Substitutions in an antibody Fv against a bacterial MpsC domain

A lysine projects from a helix of the target, and in the starting model the antibody's light chain meets it with both acidic and aromatic side chains. The target is a bacterial Na+-translocating membrane potential-generating system MpsC domain-containing protein, possibly just one domain of it. All structures and binding effects described here are computed, not measured.

Target sequence: MTKGQIEAKISEAVSKFEIEYMGRGPKQIKTIITEDIIVVRLIGFLSPTEKKLAQTKEGIELIKKVRATLFENAKDDLANLIKQVIDVDIAGIYSDVNTVNGEKVIVITLNENLEKKLSQ

Starting Fv: VH: QVQLVQSGAEVKKPGASVKVSCKASGYIGILAFIHWVRQAPGQGLEWMGYIILRTSITKYNEKFKGKATMTSDTSASTAYMELSSLRSDDTAVYYCARDDAEEGLDMDYWGQGTTVTVSS VL: DIVMTQSPSTLSASVGDRVTITCKASQSIGDFLAWYQQKPGKAPKLLISDATTLQSGVPSRFSGSGSGTEFTLTISSLQPDDFATYFCQQYYSLPYTFGQGTKLEIK

Predicted complex (target, then binder):
Amino acid sequence: MTKGQIEAKISEAVSKFEIEYMGRGPKQIKTIITEDIIVVRLIGFLSPTEKKLAQTKEGIELIKKVRATLFENAKDDLANLIKQVIDVDIAGIYSDVNTVNGEKVIVITLNENLEKKLSQ
Amino acid sequence: QVQLVQSGAEVKKPGASVKVSCKASGYIGILAFIHWVRQAPGQGLEWMGYIILRTSITKYNEKFKGKATMTSDTSASTAYMELSSLRSDDTAVYYCARDDAEEGLDMDYWGQGTTVTVSS
Amino acid sequence: DIVMTQSPSTLSASVGDRVTITCKASQSIGDFLAWYQQKPGKAPKLLISDATTLQSGVPSRFSGSGSGTEFTLTISSLQPDDFATYFCQQYYSLPYTFGQGTKLEIK
């Protein structure tokens, strides 16, 4: 498979994970493989209610805490979905939510350079 | 259709404890907030706090810290509130109510209420 | 804590009247305001969210208006079923707080 085909399959896996484990999927998802890192941007992630919560400092703190807790509880399931698409080991998985623009980022670090492996 | 069913009325002596349950049936979202609201006889409504079922994240009204303890059992879709060191002025109806994070921040479904009477 | 002050505390009116209940917040709460109806021995029922949004199944004679610090619940033509106590509630900041309630009595 090409790099672009694998990026698309990762996007599909993350979309499935977000719907099943995080309650809803994003409006748009973009995946980039660069070196030993996978970066996934989830656009339109926050619900209308979460956007209303984000109008206050207390609501922002709550959204971040809740989303971080849900993600930590499901992190291994996400790793298993990604391992079905790639043949390199995962070193770490990280995420954060931007409450201003309603975006989420997931960063997956790998034990080897996947981009170089796919170019071969 | 969401329904909230609370445990039955309790009569307690001063110094005792009581644990009120709130079982949610029907669809429960991942971001389900269960609020606790009290109403003393002939009085208005007073917000006590909330718990998010799937994360056990709590926020308390400062007035009830040390009096109330909120817990949840996600597998049973049940929230609990324990009141400790009961006094006669803890006599009230205690409601649980759901905030559906998908549709708003307000309490759109309410339990039937649990009457707690504290008397000698 | 944000203090929610309702007026009047008690209101007597006849079937068919236009009724207005006011809720004032001690600081700006934007549109983070809900209105509830409570009948004796029953749990509160949500009528209006976000100051103006009518909940599904609530009769159109109910309406909400206002933002910031002043809010109004209006019943355009009072019906016998509207005999109840009404509460406003802010959810702008913790702790969430209710108004003291307005008891609507039908003459």

Numbering runs sequentially along each chain and follows no antibody scheme. Antibody residues are labelled heavy-chain or light-chain, and all others belong to the target.

The lysine is K52, and its light-chain partners are D31, F32 and D50. The heavy-chain loops reach T49 and E50 and cover a largely nonpolar surface that includes M22, L53, L62, V66 and L70. Each step makes one substitution in the parent sequence, meaning the best design so far, and is judged against it.

1. Heavy-chain L31→D replaces a CDR-H1 leucine that rests against E50. With this substitution, the complex is predicted to be far less stable. The variant has no reliable bound model, so its contacts are unknown. A plausible cause is that aspartate removes nonpolar surface while placing a negative charge beside the target's glutamate. Leucine stays.

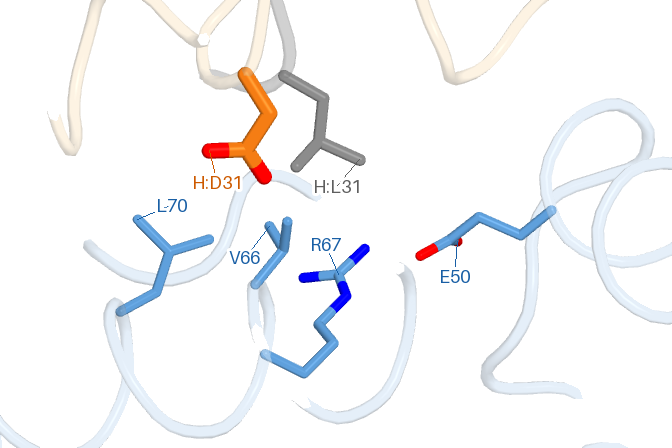
Heavy-chain L31→D is overlaid on the parent's pose, with the old side chain gray, the new one orange, and target E50, V66, R67 and L70 blue. Dashes in these pictures mark polar contacts in a single prediction; the description keeps to bonds found in a majority of the models.

2. Heavy-chain D99→T alters a CDR-H3 residue with no lasting contact with the target. It is likely an improvement. Threonine makes no steady contact either, but the backbone of heavy-chain E103 gains a hydrogen bond to T49. The benefit may therefore be indirect, arising from how the loop sits. The substitution joins the parent sequence.

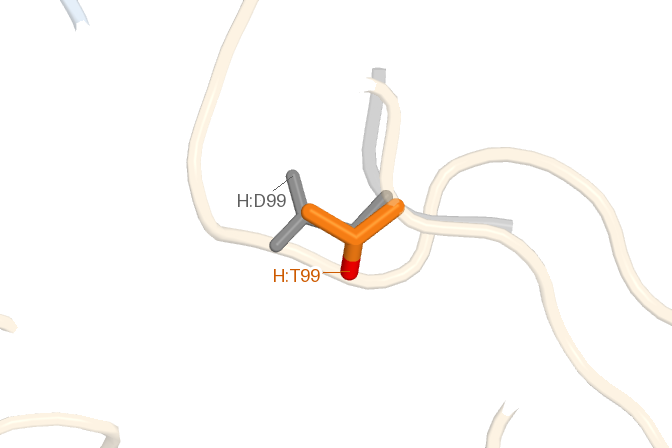
Heavy-chain D99→T is shown with no target residue near enough to draw.

3. Heavy-chain G104→L adds a side chain where CDR-H3 only grazes T49. The predicted affinity roughly equals that of the parent sequence. Leucine also just brushes T49, while heavy-chain E102 comes to lie against R24. The added bulk seems to find little surface to bury, and glycine is kept.

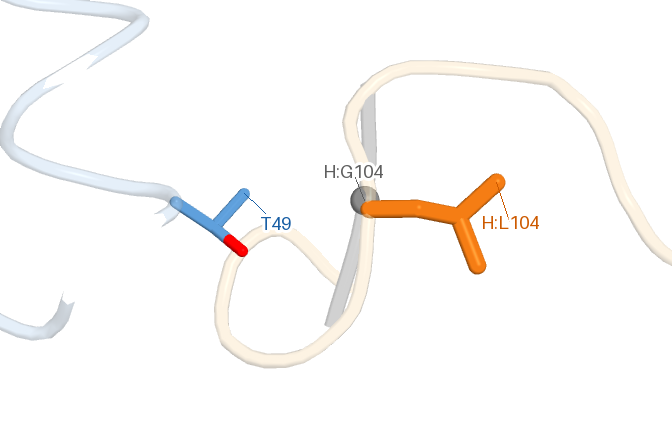
Heavy-chain G104→L is shown beside target T49.

4. Heavy-chain A101→D changes a CDR-H3 alanine in faint contact with S47, T49 and E50. What it does, in the model, is boost binding. The residue's backbone now hydrogen-bonds to S47 and T49, including the backbone of T49. Elsewhere, heavy-chain D100 bonds to T49, heavy-chain R54 bonds to the backbone of Y21, and heavy-chain I52 settles against L62. Heavy-chain E102 moves away from the like charge of E50 but loses its salt bridge to R67, and heavy-chain I30 leaves G23. Since the aspartate bonds through its main chain, its larger side chain may help by seating the loop rather than by supplying charge. It is carried forward.

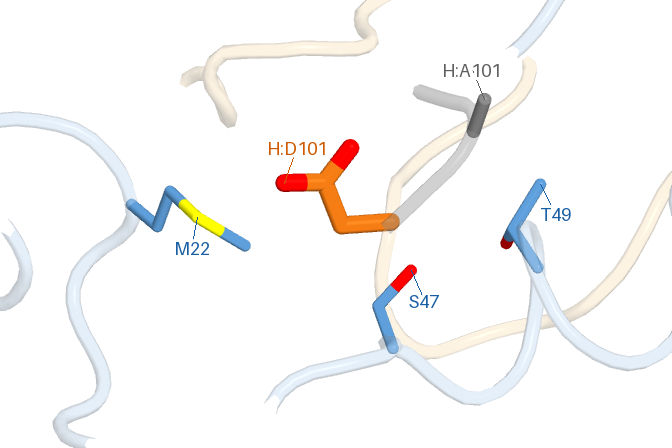
Heavy-chain A101→D is shown with target M22, S47 and T49.

5. Heavy-chain I52→L moves the branch point of a CDR-H2 side chain that leans on L62. Assuming the antibody acquires it, the complex is expected to be about as stable as before. Leucine touches L62 and V66 only lightly, which suggests that a snug fit here is not essential. The parent sequence keeps isoleucine.

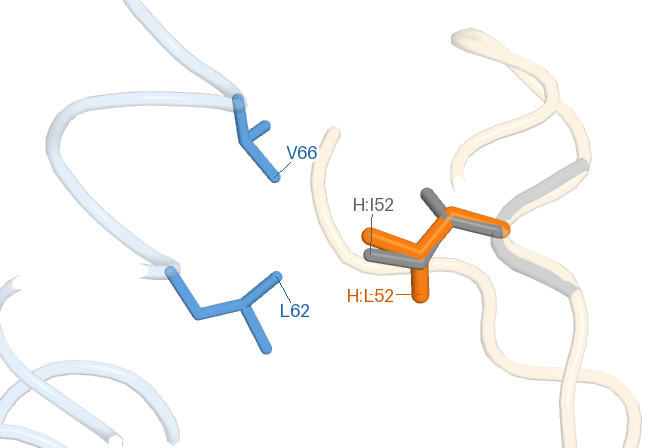
Heavy-chain I52→L is shown with target L62 and V66.

6. Light-chain D50→Y replaces a CDR-L2 aspartate that forms a salt bridge with K52. This is likely a setback. Tyrosine lies against the lysine, but the charge pairing is gone, and light-chain F32 loses contact with T56. A ring can cover a lysine's hydrocarbon stem, yet here that apparently does not make up for an acid near its charged tip. Aspartate is retained.

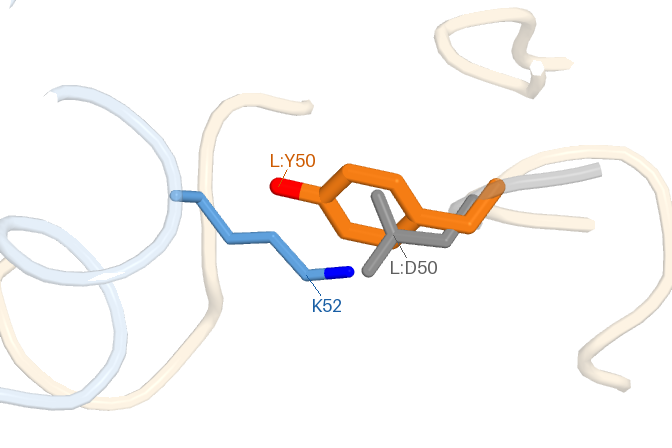
Light-chain D50→Y is shown beside target K52.

7. Light-chain T53→K puts a positive charge at a CDR-L2 position that has no regular partner on the target. The computed affinity is about level with that of the parent sequence. Lysine finds no partner either, probably because it remains in solvent, and it is not adopted.

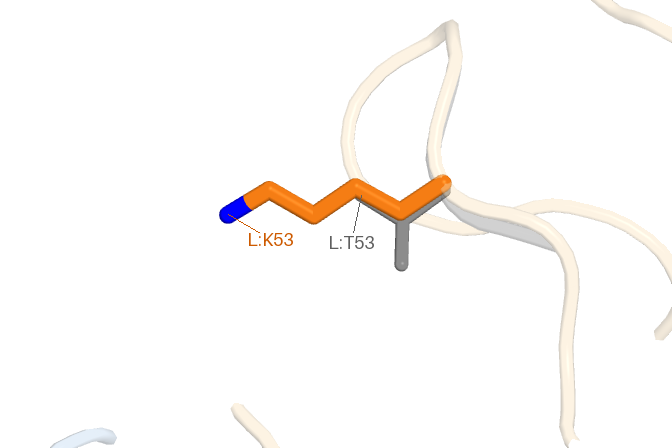
Light-chain T53→K is shown with no target residue within drawing range.

8. Light-chain F32→D removes a CDR-L1 ring that lies across K52, Q55 and T56. Its predicted effect is to reduce binding. Aspartate forms a salt bridge with K52, but the ring's broad contact disappears, and light-chain Y92 parts from T56. Read alongside step 6, this suggests that K52 is best served by charge from one position and nonpolar cover from another. Phenylalanine stays.

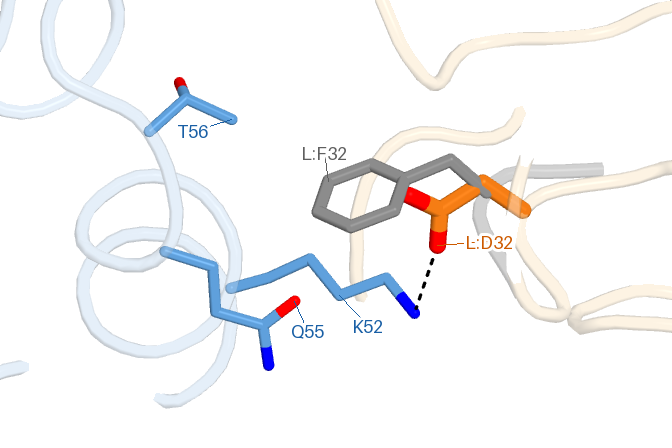
Light-chain F32→D is shown with target K52, Q55 and T56.

9. Heavy-chain D101→L exchanges the aspartate whose backbone bonds to S47 and T49 for a nonpolar residue of similar shape. The modelled complex is about as stable as before. Leucine gives up those bonds and rests against E50 and L53. The contacts that heavy-chain I52, R54 and D100 gained in step 4 lapse. Heavy-chain I30 returns to G23, and heavy-chain E102 lies against R24 while again approaching E50. Nonpolar contact may be compensating for the lost hydrogen bonds, so a charge does not seem to be required. Aspartate remains in the parent sequence.

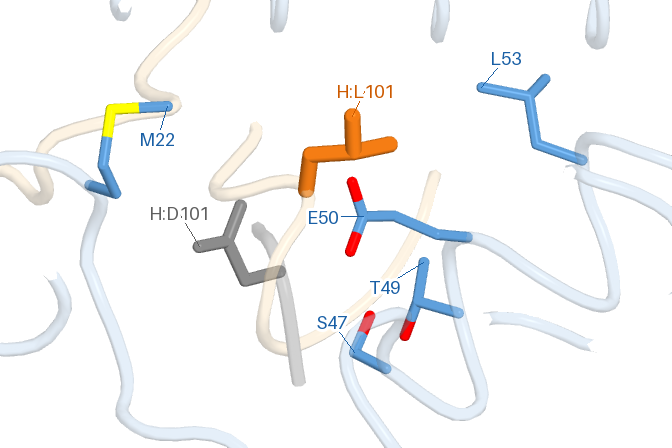
Heavy-chain D101→L is shown with target M22, S47, T49, E50 and L53.

10. Heavy-chain Y50→L shortens a CDR-H2 residue that by now only skims L62. It is likely a wash. Leucine has no consistent target contact, while the backbone of light-chain L94 picks up a hydrogen bond to E58. The ring appears to contribute little directly, but with nothing gained overall, tyrosine is kept.

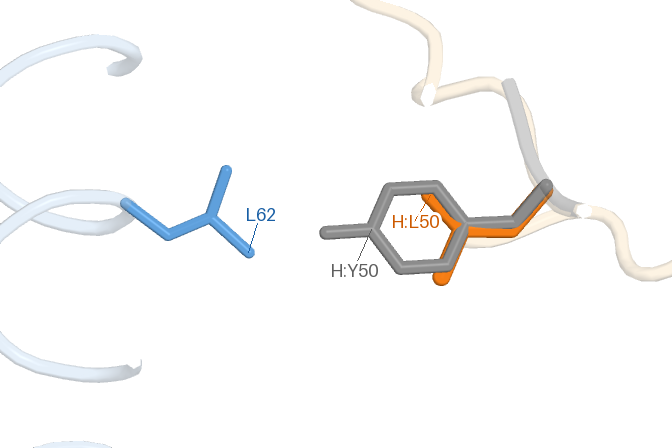
Heavy-chain Y50→L is shown with target L62.

11. Heavy-chain F33→N puts a small amide in place of a CDR-H1 ring that presses on L62. The predicted affinity trails that of the parent sequence by a wide margin. No dependable bound arrangement emerges, so the reason must be inferred from the parent: asparagine is probably too short and too polar to cover the target's leucine. Compared with step 10, this shows how differently aromatic residues near the same target side chain can respond to replacement. Phenylalanine is retained.

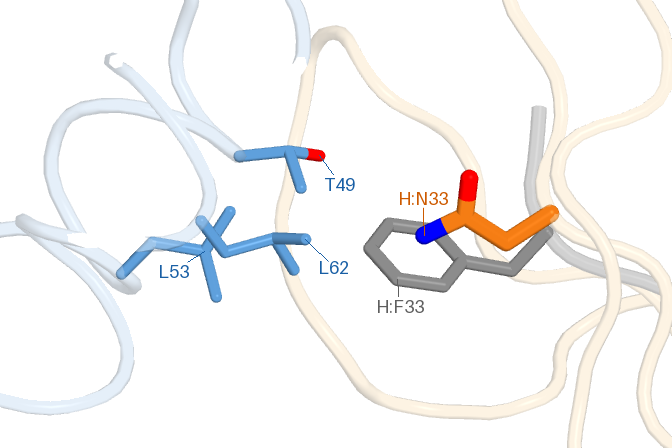
Heavy-chain F33→N is overlaid on the parent's pose with target T49, L53 and L62.

12. Heavy-chain E102→N neutralizes a CDR-H3 glutamate that pairs with R24. What it does, basically, is leave predicted binding as it was. Asparagine makes only glancing contact with P48 and T49, and light-chain F32 slips off T56. Salt bridges exposed to water often contribute little, which may be the case here. The parent sequence is unchanged.

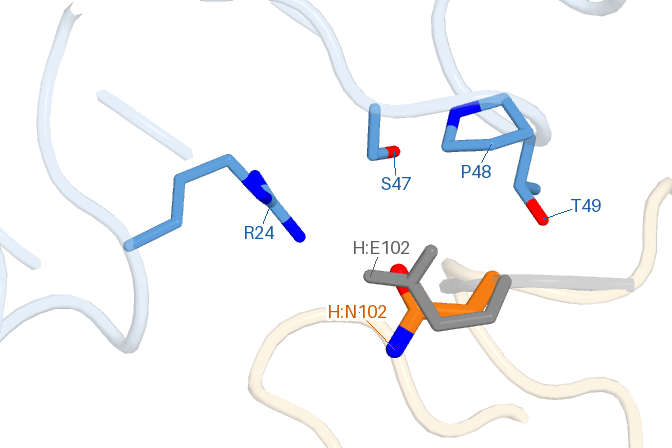
Heavy-chain E102→N is shown with target R24, S47, P48 and T49.

13. Heavy-chain D101→H brings an imidazole ring to the position whose backbone holds S47 and T49. With histidine in place, the complex is expected to be about as stable as before. The backbone bond to S47 survives, but those from this residue and heavy-chain D100 to T49 do not. Heavy-chain I30 and I52 lose their hold on L70 and L62, respectively. Heavy-chain E102 pairs with R67 at the price of nearing E50, and light-chain L94 bonds to E58. As with leucine, gains and losses seem to balance, and aspartate stays.

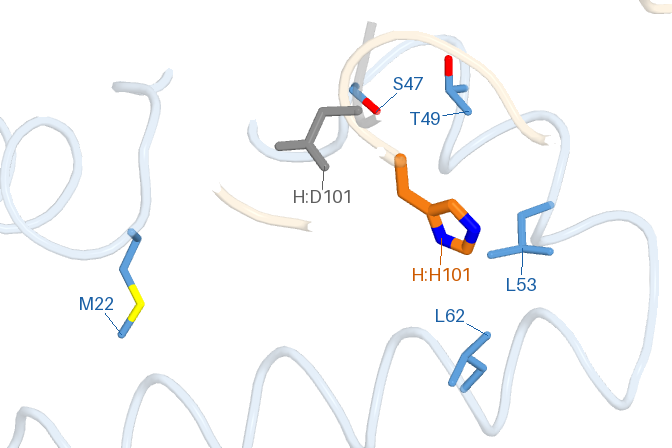
Heavy-chain D101→H is shown with target M22, S47, T49, L53 and L62.

14. Heavy-chain L31→R places a long, positive side chain where leucine now touches T49 and E50. It is likely a major setback. The new contacts look attractive: arginine forms a salt bridge with E50, hydrogen-bonds to the backbone of M22, and lies along V66 and L70. However, it also approaches the positive R67, and heavy-chain R54 loses its bond to Y21. Both charges have now fared badly here, perhaps because either must shed water in a partly nonpolar site with a like charge nearby. Leucine is kept.

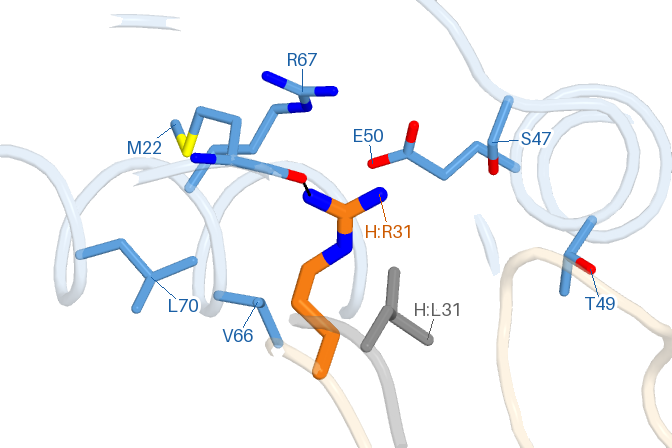
Heavy-chain L31→R is shown with target M22, S47, T49, E50, V66, R67 and L70.

15. Heavy-chain D106→G removes a CDR-H3 side chain that has no persistent contact with the target. The computed affinity exceeds that of the parent sequence. Glycine makes no steady contact and nothing changes elsewhere, so the contacts do not explain the gain. Extra backbone freedom or the loss of a charge from an acidic loop might be responsible. The substitution enters the parent sequence.

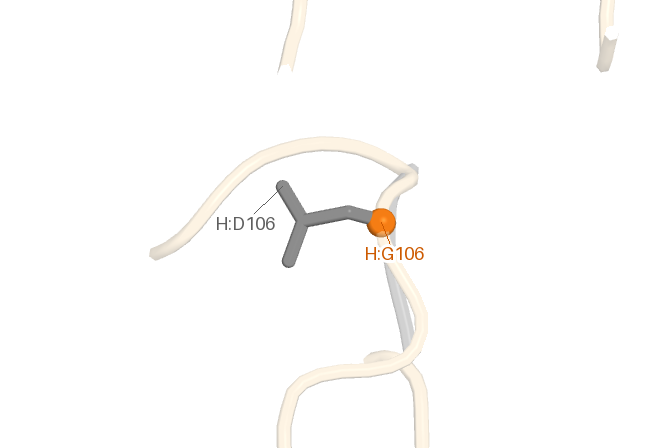
Heavy-chain D106→G is shown with no target residue close enough to include.

16. Heavy-chain I52→L is now made in the updated parent sequence, where isoleucine still leans on L62. In the model, it leaves binding essentially as it was. Leucine again only brushes L62 and V66, while heavy-chain L31 and F33 both gain contact with L53. The agreement with step 5 suggests that either isomer suits this position. Isoleucine remains.

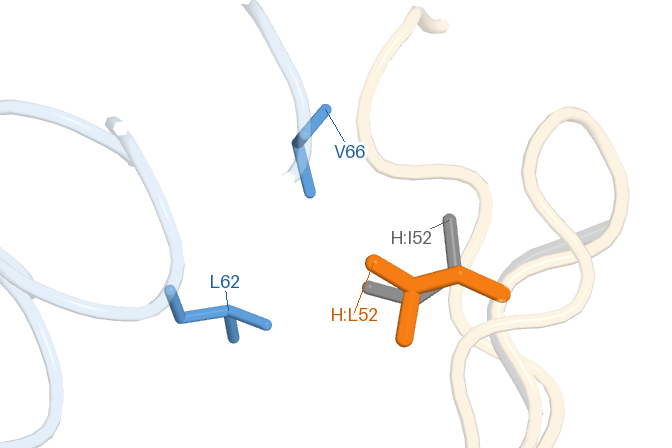
Heavy-chain I52→L is shown near target L62 and V66.

17. Heavy-chain D101→S shrinks the residue whose backbone bonds to S47 and T49. Assuming the antibody acquires serine, the complex is predicted to be far less stable. Hydrogen bonds to both target residues persist, although the backbone-to-backbone bond with T49 is lost and heavy-chain L31 no longer rests on T49. These losses hardly explain so large a drop, since leucine and histidine also lack that bond. Size is one reading that fits every variant: aspartate, leucine and histidine all outrank the smaller alanine and serine. Aspartate is retained.

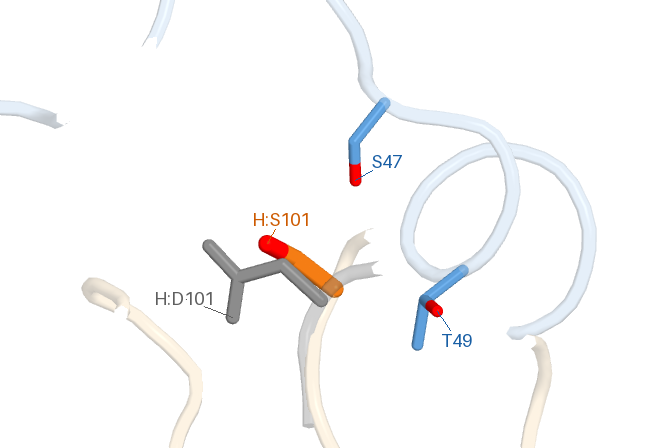
Heavy-chain D101→S is shown with target S47 and T49.

The best design overall carries heavy-chain D99→T, A101→D and D106→G, all in CDR-H3, with the light chain unchanged. It is predicted to bind far better than the starting Fv, and its interface is modelled with confidence.

Final Fv: VH: QVQLVQSGAEVKKPGASVKVSCKASGYIGILAFIHWVRQAPGQGLEWMGYIILRTSITKYNEKFKGKATMTSDTSASTAYMELSSLRSDDTAVYYCARTDDEEGLGMDYWGQGTTVTVSS VL: DIVMTQSPSTLSASVGDRVTITCKASQSIGDFLAWYQQKPGKAPKLLISDATTLQSGVPSRFSGSGSGTEFTLTISSLQPDDFATYFCQQYYSLPYTFGQGTKLEIK

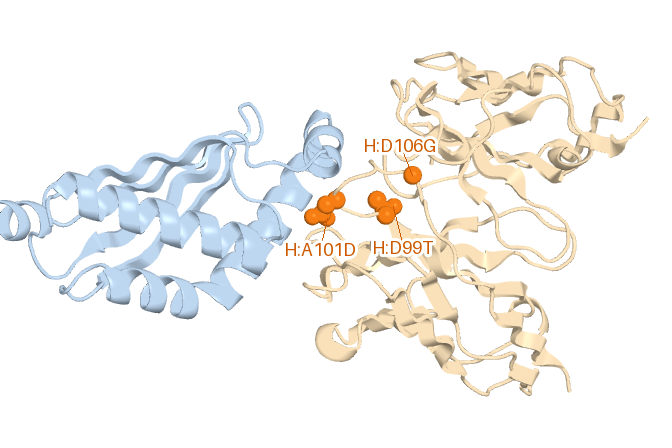
The whole final complex is shown with the target pale blue, the antibody pale orange, and the side chains that differ from the start as orange spheres.

Against this target, the predictions favor nonpolar cover for the helical surface around L62, V66 and L70. Heavy-chain L31 and F33 appear central, and a charge at the first or a small polar residue at the second is best avoided. Heavy-chain I30, R54, T55 and I57 extend this contact in the final model, though none is varied. Heavy-chain positions 50 and 52 tolerate leucine.

Around K52, the predictions favor an acid at light-chain position 50 together with the ring of light-chain F32, and neither does as well with the other's chemistry. Light-chain D31 and heavy-chain L105 complete the lysine's modelled surroundings.

At S47 and T49, the favored design binds largely through the CDR-H3 backbone. It has aspartate at heavy-chain position 101, where leucine and histidine do about as well but alanine and serine fall short. Threonine at heavy-chain position 99 and glycine at 106 are preferred to aspartate, even without steady target contact. Across the site, the predictions favor keeping well-placed nonpolar side chains over trading them for new salt bridges.